Researcher: The target is an Activator of Hsp90 ATPase homologue 1/2-like C-terminal domain-containing protein from Candidatus Nitrosarchaeum limnium: MKNELTVRKTVKISANASKVWDAITNPKVIKKYLFGTKVISTWKVGSEIIFEGNWEGKKFRDKGIIEKIEIQKLFQYTYWSIFSGMEDKKENYSLVTFELSGDDKTTKLTVSQKGFADKASQEHSDKGWRTVLQKIKVLLEE

The starting antibody Fv is: VH: EVQLQQSGPELVKPGASVKISCKTSGYTFTDSSIYWVKQSLGKSLEWIGGNNLRTGKITYKQFFKGKATLTVDKSSSTAYMELRSLTSEDSAVYYCARQDSYVEEGMDFWGQGTSVTVSS VL: DIVMTQSQKFMSTSVGDRVSVTCKSSQNVEHLLAWYQQKPGQSPKALIYSASFRYSGVPDHFTGSGSGTDFTLTISNVQSADLAEYFCQQDDYKPYTFGGGTKLEIK

Backbone model:
């Protein structure tokens, strides 16, 4: 396997899986913690998922395909960014996976991403996911 | 640069108390948990407890309830552990260690250790 | 409490060898497992988090693997500087618990 570059981060959230699931699949909630990013999708396996917004004055439209949805357990999509500098081809997509586990009071939310083109991209994503997970935890525990 | 600096060695008599300090620098003190770990000579590491500085929650391993008391001074970015009613079984090196208070990534920075020797 | 077991307390190896340190948890901790290195006379140093991710500055000849209950720290191309004791630790559920340690000796 040539895909050695990965990210995996886990946060424990004092909220049930339903509330955490809403945070990762509800565009209104996503916008709150993902820097105003607009998410567009029909939320079906095989459908497109689009991320639109502005970052440091530049508009972006990143995209992927939803690979798996298991309600309150697993959410997986492919991901390509216009900022990657790579052609919009299947081999240039990374894979993002959200996994939920835990009990009625606490959810362990794990995000992983693999298929990065280089170490710089992996390191950028690593820092980004820490920030995103922090914001989700704070939002849901207020 | 993240640093955890612990107070110096302690030689004490049975029944006494000791208070170990752990002064932190190079990061925002309240964005972490400070954990305390015991290591007896030639033995493994044993988690004593921790203080989550974001929430103020203090957790102890059951065995150390009543033995250890964890406190902090936020103004000096210093964590403390007091050990009471010392016996020879408390002779060990004690470490403080930091964990990120948001993500689950282990204890990324450790103090240098404080040796406590209880002599009879 | 979650019991962490390192079945080999001592291992002896030679420079250039590949060695594997094993760790087993008494219950599923998913990927919430860390590895620490403690050289003689020193405090523990963080090596691996989340079962398989190296902390910054950790040489790439240290690799972590496993999930659930069975975990391995692999040291490829062992160097004399790898003389240390290695501890696993679960960070899934408090109280956090450590393995008994594995002392690596270099012939």
């Amino acid at each position: 396997m040539k895909n050695e570059l990965t990210v995996r981060k886990t946060v424990k959230i004092s909220a049930n899986a339903s509330k955490v699931w809403d945070a990762i699949t509800n565009p209104k909630v996503i916008k709150k913690y993902l820097f105003g990013t607009k998410v567009i999708s029909t939320w079906k396996v095989g459908s497109e998922i689009i991320f639109e917004g502005n970052w440091e004055g530049k508009k972006f439209r990143d995209k992927g395909i939803i690979e798996k949805i298991e309600i309150q357990k697993l959410f997986q999509y492919t991901y390509w960014s216009i900022f990657s500098g790579m052609e919009d081809k299947k081999e240039n997509y990374s894979l993002v996976t959200f996994e939920l586990s835990g009990d009625d009071k606490t959810t362990k939310l794990t995000v992983s991403q693999k298929g990065f083109a280089d170490k710089a991209s992996q390191e950028h994503s690593d820092k980004g996911w820490r920030t995103v997970l922090q914001k989700i935890k704070v939002l849901l525990e207020e | 640069e993240v640093q955890l600096q612990q107070s110096g060695p302690e030689l004490v008599k049975p029944g006494a108390s000791v208070k170990i300090s752990c002064k932190t620098s190079g990061y925002t003190f309240t964005d972490s948990s400070i954990y305390w770990v015991k290591q007896s000579l030639g033995k493994s590491l044993e988690w004593i407890g921790g203080n989550n500085l974001r929430t103020g929650k203090i957790t102890y391993k059951q065995f150390f309830k009543g033995k250890a008391t964890l406190t902090v001074d936020k103004s000096s970015s210093t964590a403390y552990m007091e050990l009471r009613s010392l016996t020879s079984e408390d002779s060990a090196v004690y470490y403080c260690a930091r964990q990120d208070s948001y993500v689950e990534e282990g204890m990324d920075f450790w103090g240098q250790g404080t040796s406590v020797t209880v002599s009879s | 409490d979650i019991v962490m077991t390192q079945s080999q307390k001592f291992m002896s190896t030679s420079v250039g060898d590949r060695v594997s340190v094993t760790c087993k948890s008494s219950q599923n901790v998913e990927h919430l497992l860390a590895w620490y290195q403690q050289k003689p006379g020193q405090s523990p140093k963080a090596l691996i988090y989340s079962a398989s991710f190296r902390y910054s500055g950790v040489p790439d000849h240290f690799t972590g693997s496993g999930s659930g209950t069975d975990f391995t720290l692999t040291i490829s191309n062992v160097q004399s500087a790898d003389l240390a004791e290695y501890f696993c630790q679960q960070d899934d559920y408090k109280p956090y618990t450590f393995g008994g340690g594995t002392k690596l000796e270099i012939k």

Where do they meet?

Modeller: On the target's strands, around R8 to K12 and K108, and its helical residues R130 to E141. Antibody residues are marked heavy or light, numbered sequentially along each chain; unmarked ones are the target's. All structures and binding changes here are computed, not measured.

Researcher: The starting design is our reference. What about heavy V103->L with light E30->R and K94->L? The valine packs against R130, the glutamate bonds to S101 and K108, and the lysine has no steady contact.

Modeller: They are predicted to impair binding greatly. Heavy L103 also reaches L133, but the light 30 salt bridge and several bonds to K12 disappear. Arginine probably sits badly beside positive K108.

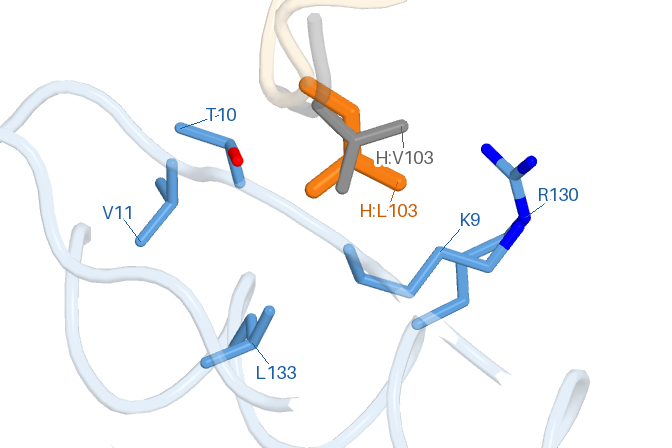
Heavy V103->L near R130 and L133, with the old side chain gray, the new orange and target residues blue. Only one of the repeated predictions is pictured each time, with dashes for its possible hydrogen bonds; the text follows the consensus of the predictions, so the two can differ.

Researcher: And heavy Y102->H with light L32->A? The old residues rest against Q134 and T10, respectively.

Modeller: The pair is predicted to impair binding severely. Histidine still meets Q134, but alanine loses T10, and bonds to K12 and S101 go. The leucine may brace the surrounding contacts.

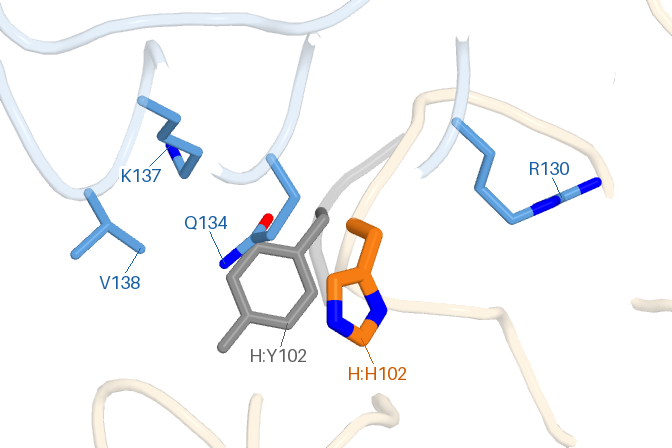
Heavy Y102->H beside Q134 and K137.

Researcher: Take heavy R54->K with light S50->R and Y96->F. The arginine pairs with E141, the serine has a backbone hydrogen bond with R8, and the tyrosine grazes K12.

Modeller: These are predicted to impair binding sharply, and no reliable placement emerges. An arginine beside R8 could cause crowding and repulsion.

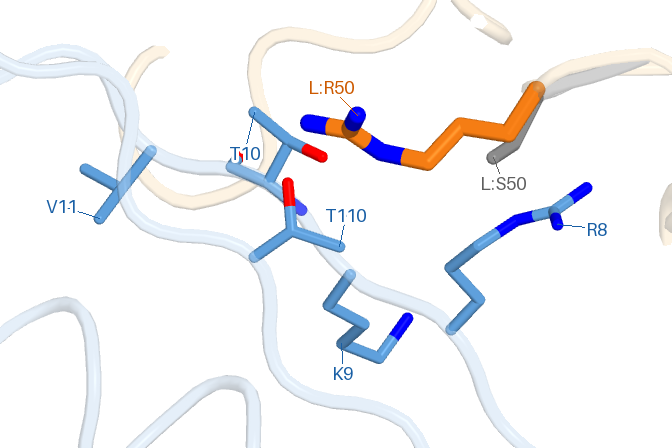
Light S50->R, overlaid on the earlier design's pose, near R8 and T10.

Researcher: Suppose heavy V103->L, at R130, comes with light Y93->K, where tyrosine only brushes K12?

Modeller: That is predicted to improve binding and becomes the reference. Leucine adds L133, heavy E105 gains a salt bridge to R130, and light K93 stays peripheral. Neither swap is isolated, but the first trial's loss now looks attributable to its light swaps.

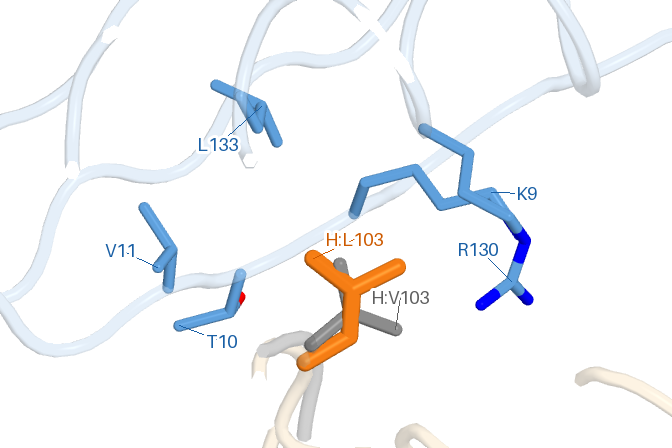
Heavy V103->L among T10, R130 and L133.

Researcher: How about heavy Y102->G with light A51->D and D92->L? The tyrosine lies against Q134, the alanine skims R8, and the aspartate bonds to K12 and K108.

Modeller: Together they are predicted to impair binding greatly. Light D51 pairs with R8, but glycine gives up Q134 and light L92 cannot salt-bridge K108. Those losses probably outweigh the gain.

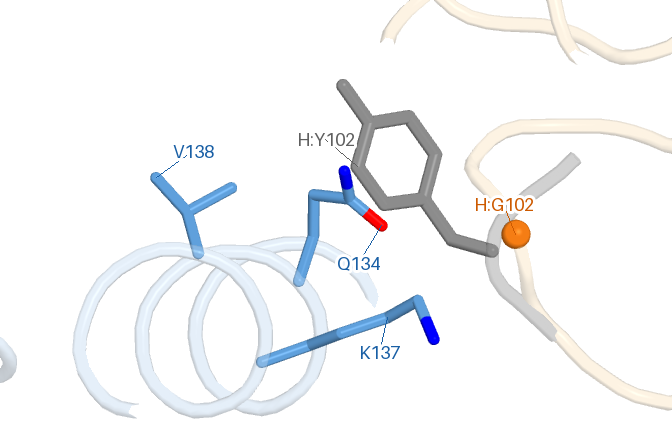
Heavy Y102->G near Q134, K137 and V138.

Researcher: What does heavy E104->V do alone? The glutamate packs against T10 and K12, salt-bridges K12, and shares a backbone hydrogen bond with T10.

Modeller: It is predicted to improve binding, so it joins the reference. The salt bridge goes, while the packing and backbone bond remain. Compact, beta-branched valine may suit lying along a strand, and exposed salt bridges often contribute little.

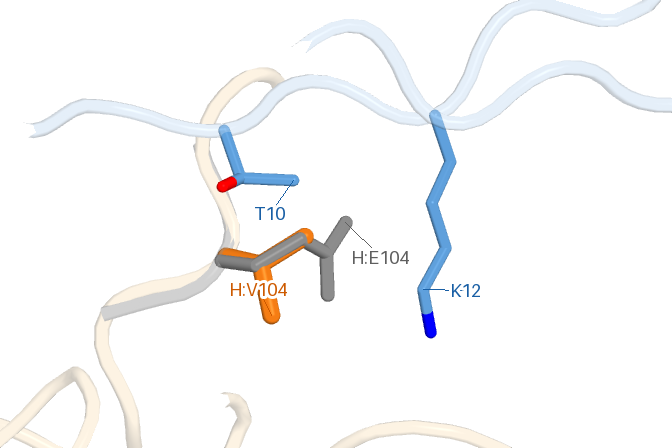
Heavy E104->V against T10 and K12.

Researcher: What if heavy V104->F, at T10 and K12, accompanies light S52->A, where serine hydrogen-bonds to R8?

Modeller: This is predicted to impair binding markedly. Phenylalanine keeps the valine's contacts, but light 50 and 52 lose hydrogen bonds to R8, and light D91 and D92 lose theirs to K12. The ring may push the light chain aside, or the missing hydroxyl may matter.

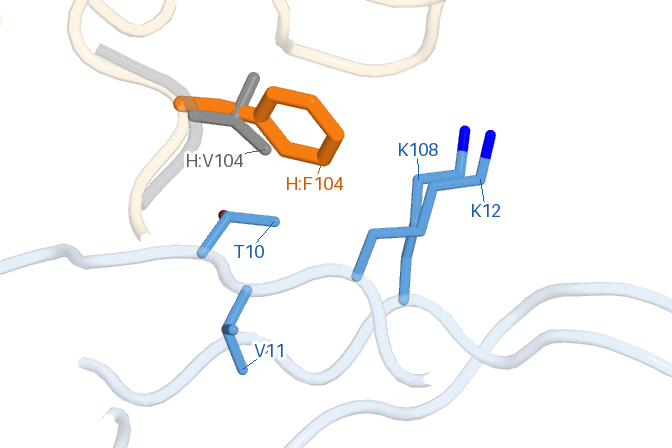
Heavy V104->F near T10, K12 and K108.

Researcher: Consider heavy V104->E with light E30->S and F53->K. The valine meets T10 and K12, the glutamate S101 and K108, and the phenylalanine V7 and R8.

Modeller: They are predicted to impair binding badly. The K12 salt bridge returns, but light S30 only hydrogen-bonds to K108, and light K53 trades packing for bonds to T6. Both may add to the cost of undoing the valine.

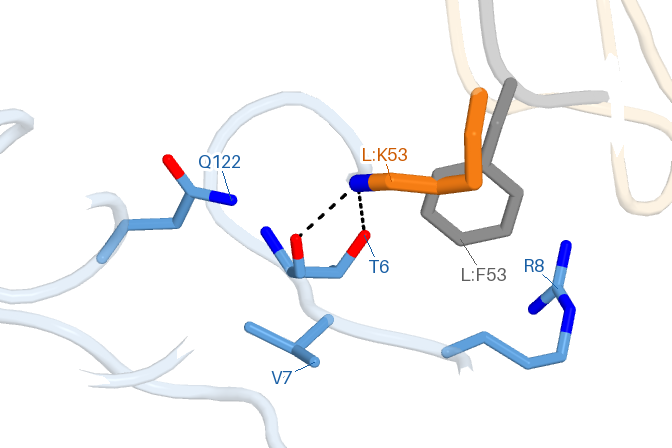
Light F53->K beside T6, V7 and R8.

Researcher: And heavy D100->F with heavy V104->I? The aspartate pairs with R130; the valine lies along T10 and K12.

Modeller: These are predicted to impair binding greatly, leaving the pose uncertain. Removing R130's charge partner seems the likelier cause, though isoleucine isn't tested alone.

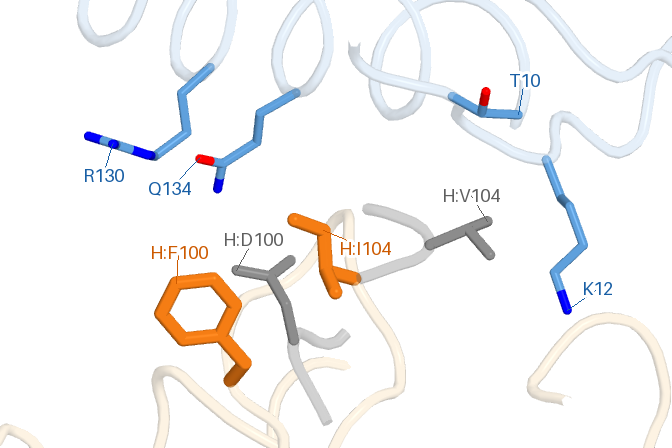
Heavy V104->I and D100->F near T10, K12 and R130.

Researcher: What about heavy Q99->E, S101->A and L103->V? The glutamine has no lasting contact, the serine grazes K137, and the leucine packs against R130 and L133.

Modeller: The set is predicted to improve binding and is the new reference. Heavy E99 makes no steady contact, heavy A101 still grazes K137, and heavy V103 just brushes T10 and R130. Contacts don't explain the gain, but leucine's reach to L133 appears dispensable.

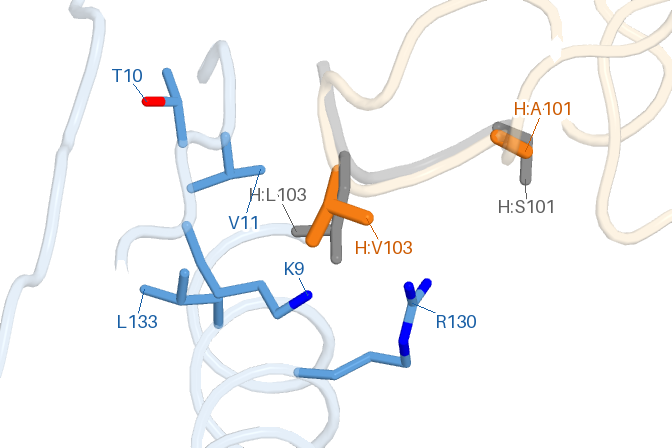
Heavy L103->V and S101->A, with T10, R130 and L133.

Researcher: How does light L32->P fare? That leucine rests on T10.

Modeller: Alone, it is predicted to impair binding severely. Proline leaves T10 and only skims K108, while light E30 loses its bond to S101. Alanine's trial showed those same losses, suggesting leucine helps seat this loop.

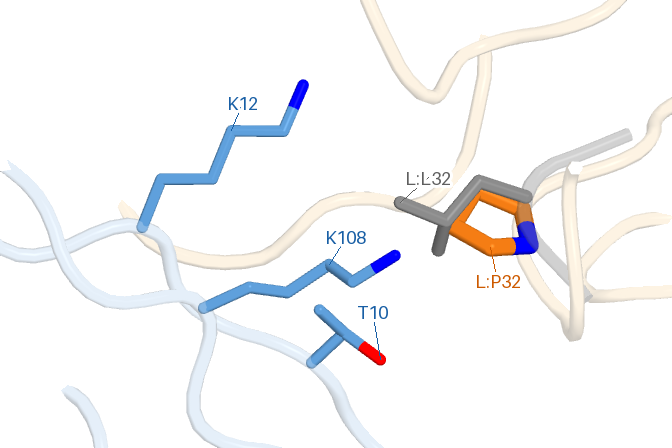
Light L32->P near T10, K12 and K108.

Researcher: Take heavy Y102->V and V103->E with light H31->D. The tyrosine meets Q134, the valine grazes T10 and R130, and the histidine packs against R8 and T110 while hydrogen-bonding to T10.

Modeller: They are predicted to impair binding sharply, with no dependable pose. Added negative charge probably cannot replace the rings' packing.

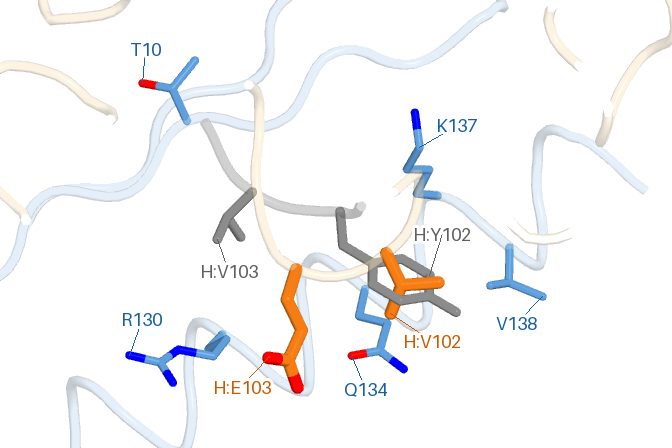
Heavy Y102->V and V103->E near R130 and Q134.

Researcher: And light E30->W with H31->E? The glutamate holds S101 and K108, the histidine R8, T10 and T110.

Modeller: This too is predicted to impair binding greatly, and the antibody's position is unresolved. Moving the acid along the loop plausibly sacrifices both residues' fit.

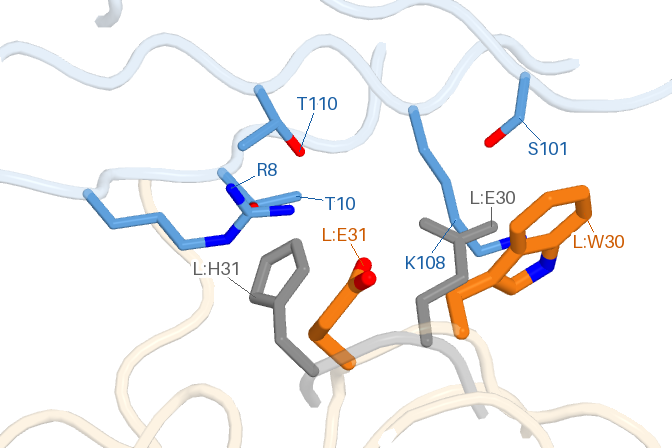
Light H31->E and E30->W near R8, T10, S101 and K108.

Researcher: Suppose heavy Y102->M comes with light L32->A and Y49->F? The first two touch Q134 and T10; the framework tyrosine brushes K9 and D126.

Modeller: That is predicted to impair binding considerably. Methionine reaches Q134 and K137, but neither light replacement keeps a steady contact, and the S101 bond goes again. Shortening light L32 is a recurring suspect.

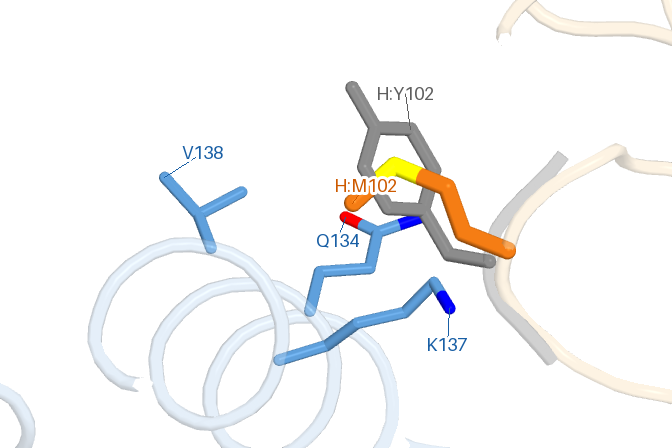
Heavy Y102->M beside Q134 and K137.

Researcher: What about heavy Y102->L with light Y49->E and F53->Y? They start at Q134, loosely at K9 and D126, and against T6 to R8, respectively.

Modeller: These are predicted to impair binding greatly. Leucine spreads across V11, R130, Q134 and K137, but light E49 only grazes R8 and light Y53 retains only R8. Heavy R54 and E105 lose their salt bridges, perhaps because the antibody shifts.

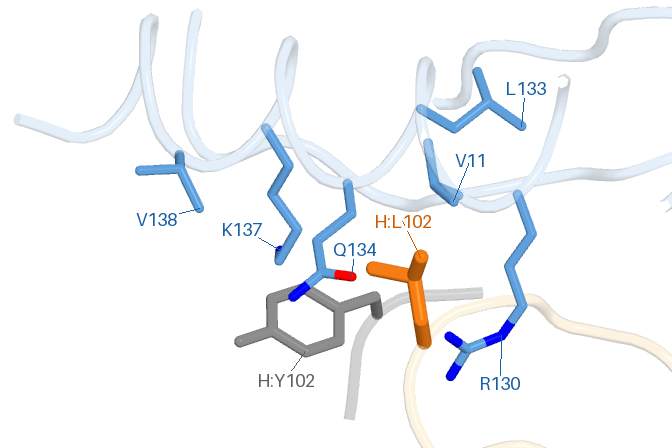
Heavy Y102->L among V11, R130, Q134 and K137.

Researcher: And light Y96->F by itself, where tyrosine just reaches K12?

Modeller: It is predicted to leave binding about the same, so the reference stays. Phenylalanine grazes K12 similarly, suggesting the hydroxyl matters little.

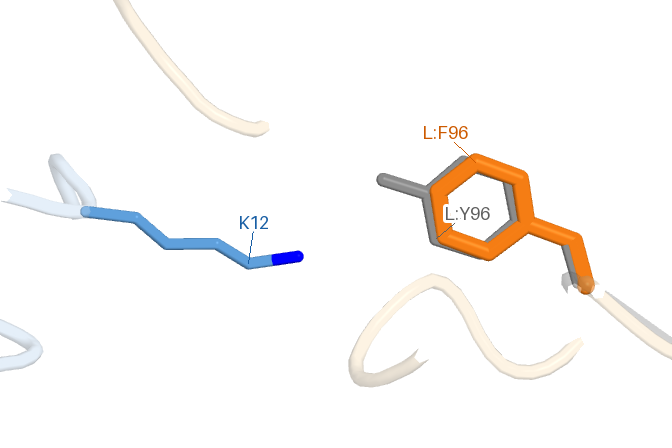
Light Y96->F beside K12.

Researcher: Which design comes out best overall?

Modeller: The one carrying heavy Q99->E, S101->A and E104->V with light Y93->K. It is predicted to improve binding greatly over the start, with a confidently modelled interface: VH: EVQLQQSGPELVKPGASVKISCKTSGYTFTDSSIYWVKQSLGKSLEWIGGNNLRTGKITYKQFFKGKATLTVDKSSSTAYMELRSLTSEDSAVYYCAREDAYVVEGMDFWGQGTSVTVSS VL: DIVMTQSQKFMSTSVGDRVSVTCKSSQNVEHLLAWYQQKPGQSPKALIYSASFRYSGVPDHFTGSGSGTDFTLTISNVQSADLAEYFCQQDDKKPYTFGGGTKLEIK

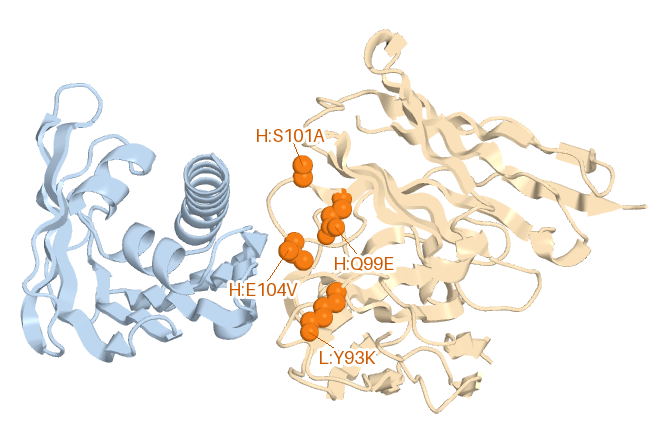
The final complex, target pale blue and binder pale orange, with changed side chains as orange spheres.

Researcher: So what does this target want?

Modeller: The predictions favor close packing along the R8 to K12 strand: valine at heavy 104, backbone-bonded to T10, and leucine at light 32. Those two are tested singly; most other preferences rest on combined swaps.

They favor keeping light H31 and F53 against R8, the serines at light 50 and 52 bonded to it, and the backbone bonds from light D91 and D92 to K12. Acids suit the surrounding positive charges: light E30 and D92 for K108, heavy D100 for R130, and heavy E105 for K9 and R130. Heavy Y102 covers Q134, and heavy R54 pairs with E141.

They argue against shortening light 32, stripping K108 or R130 of acidic partners, and placing new positive charges beside R8 or K108. Extra contacts or acids alone are no guarantee: at heavy 104, valine is favored over a salt-bridging glutamate.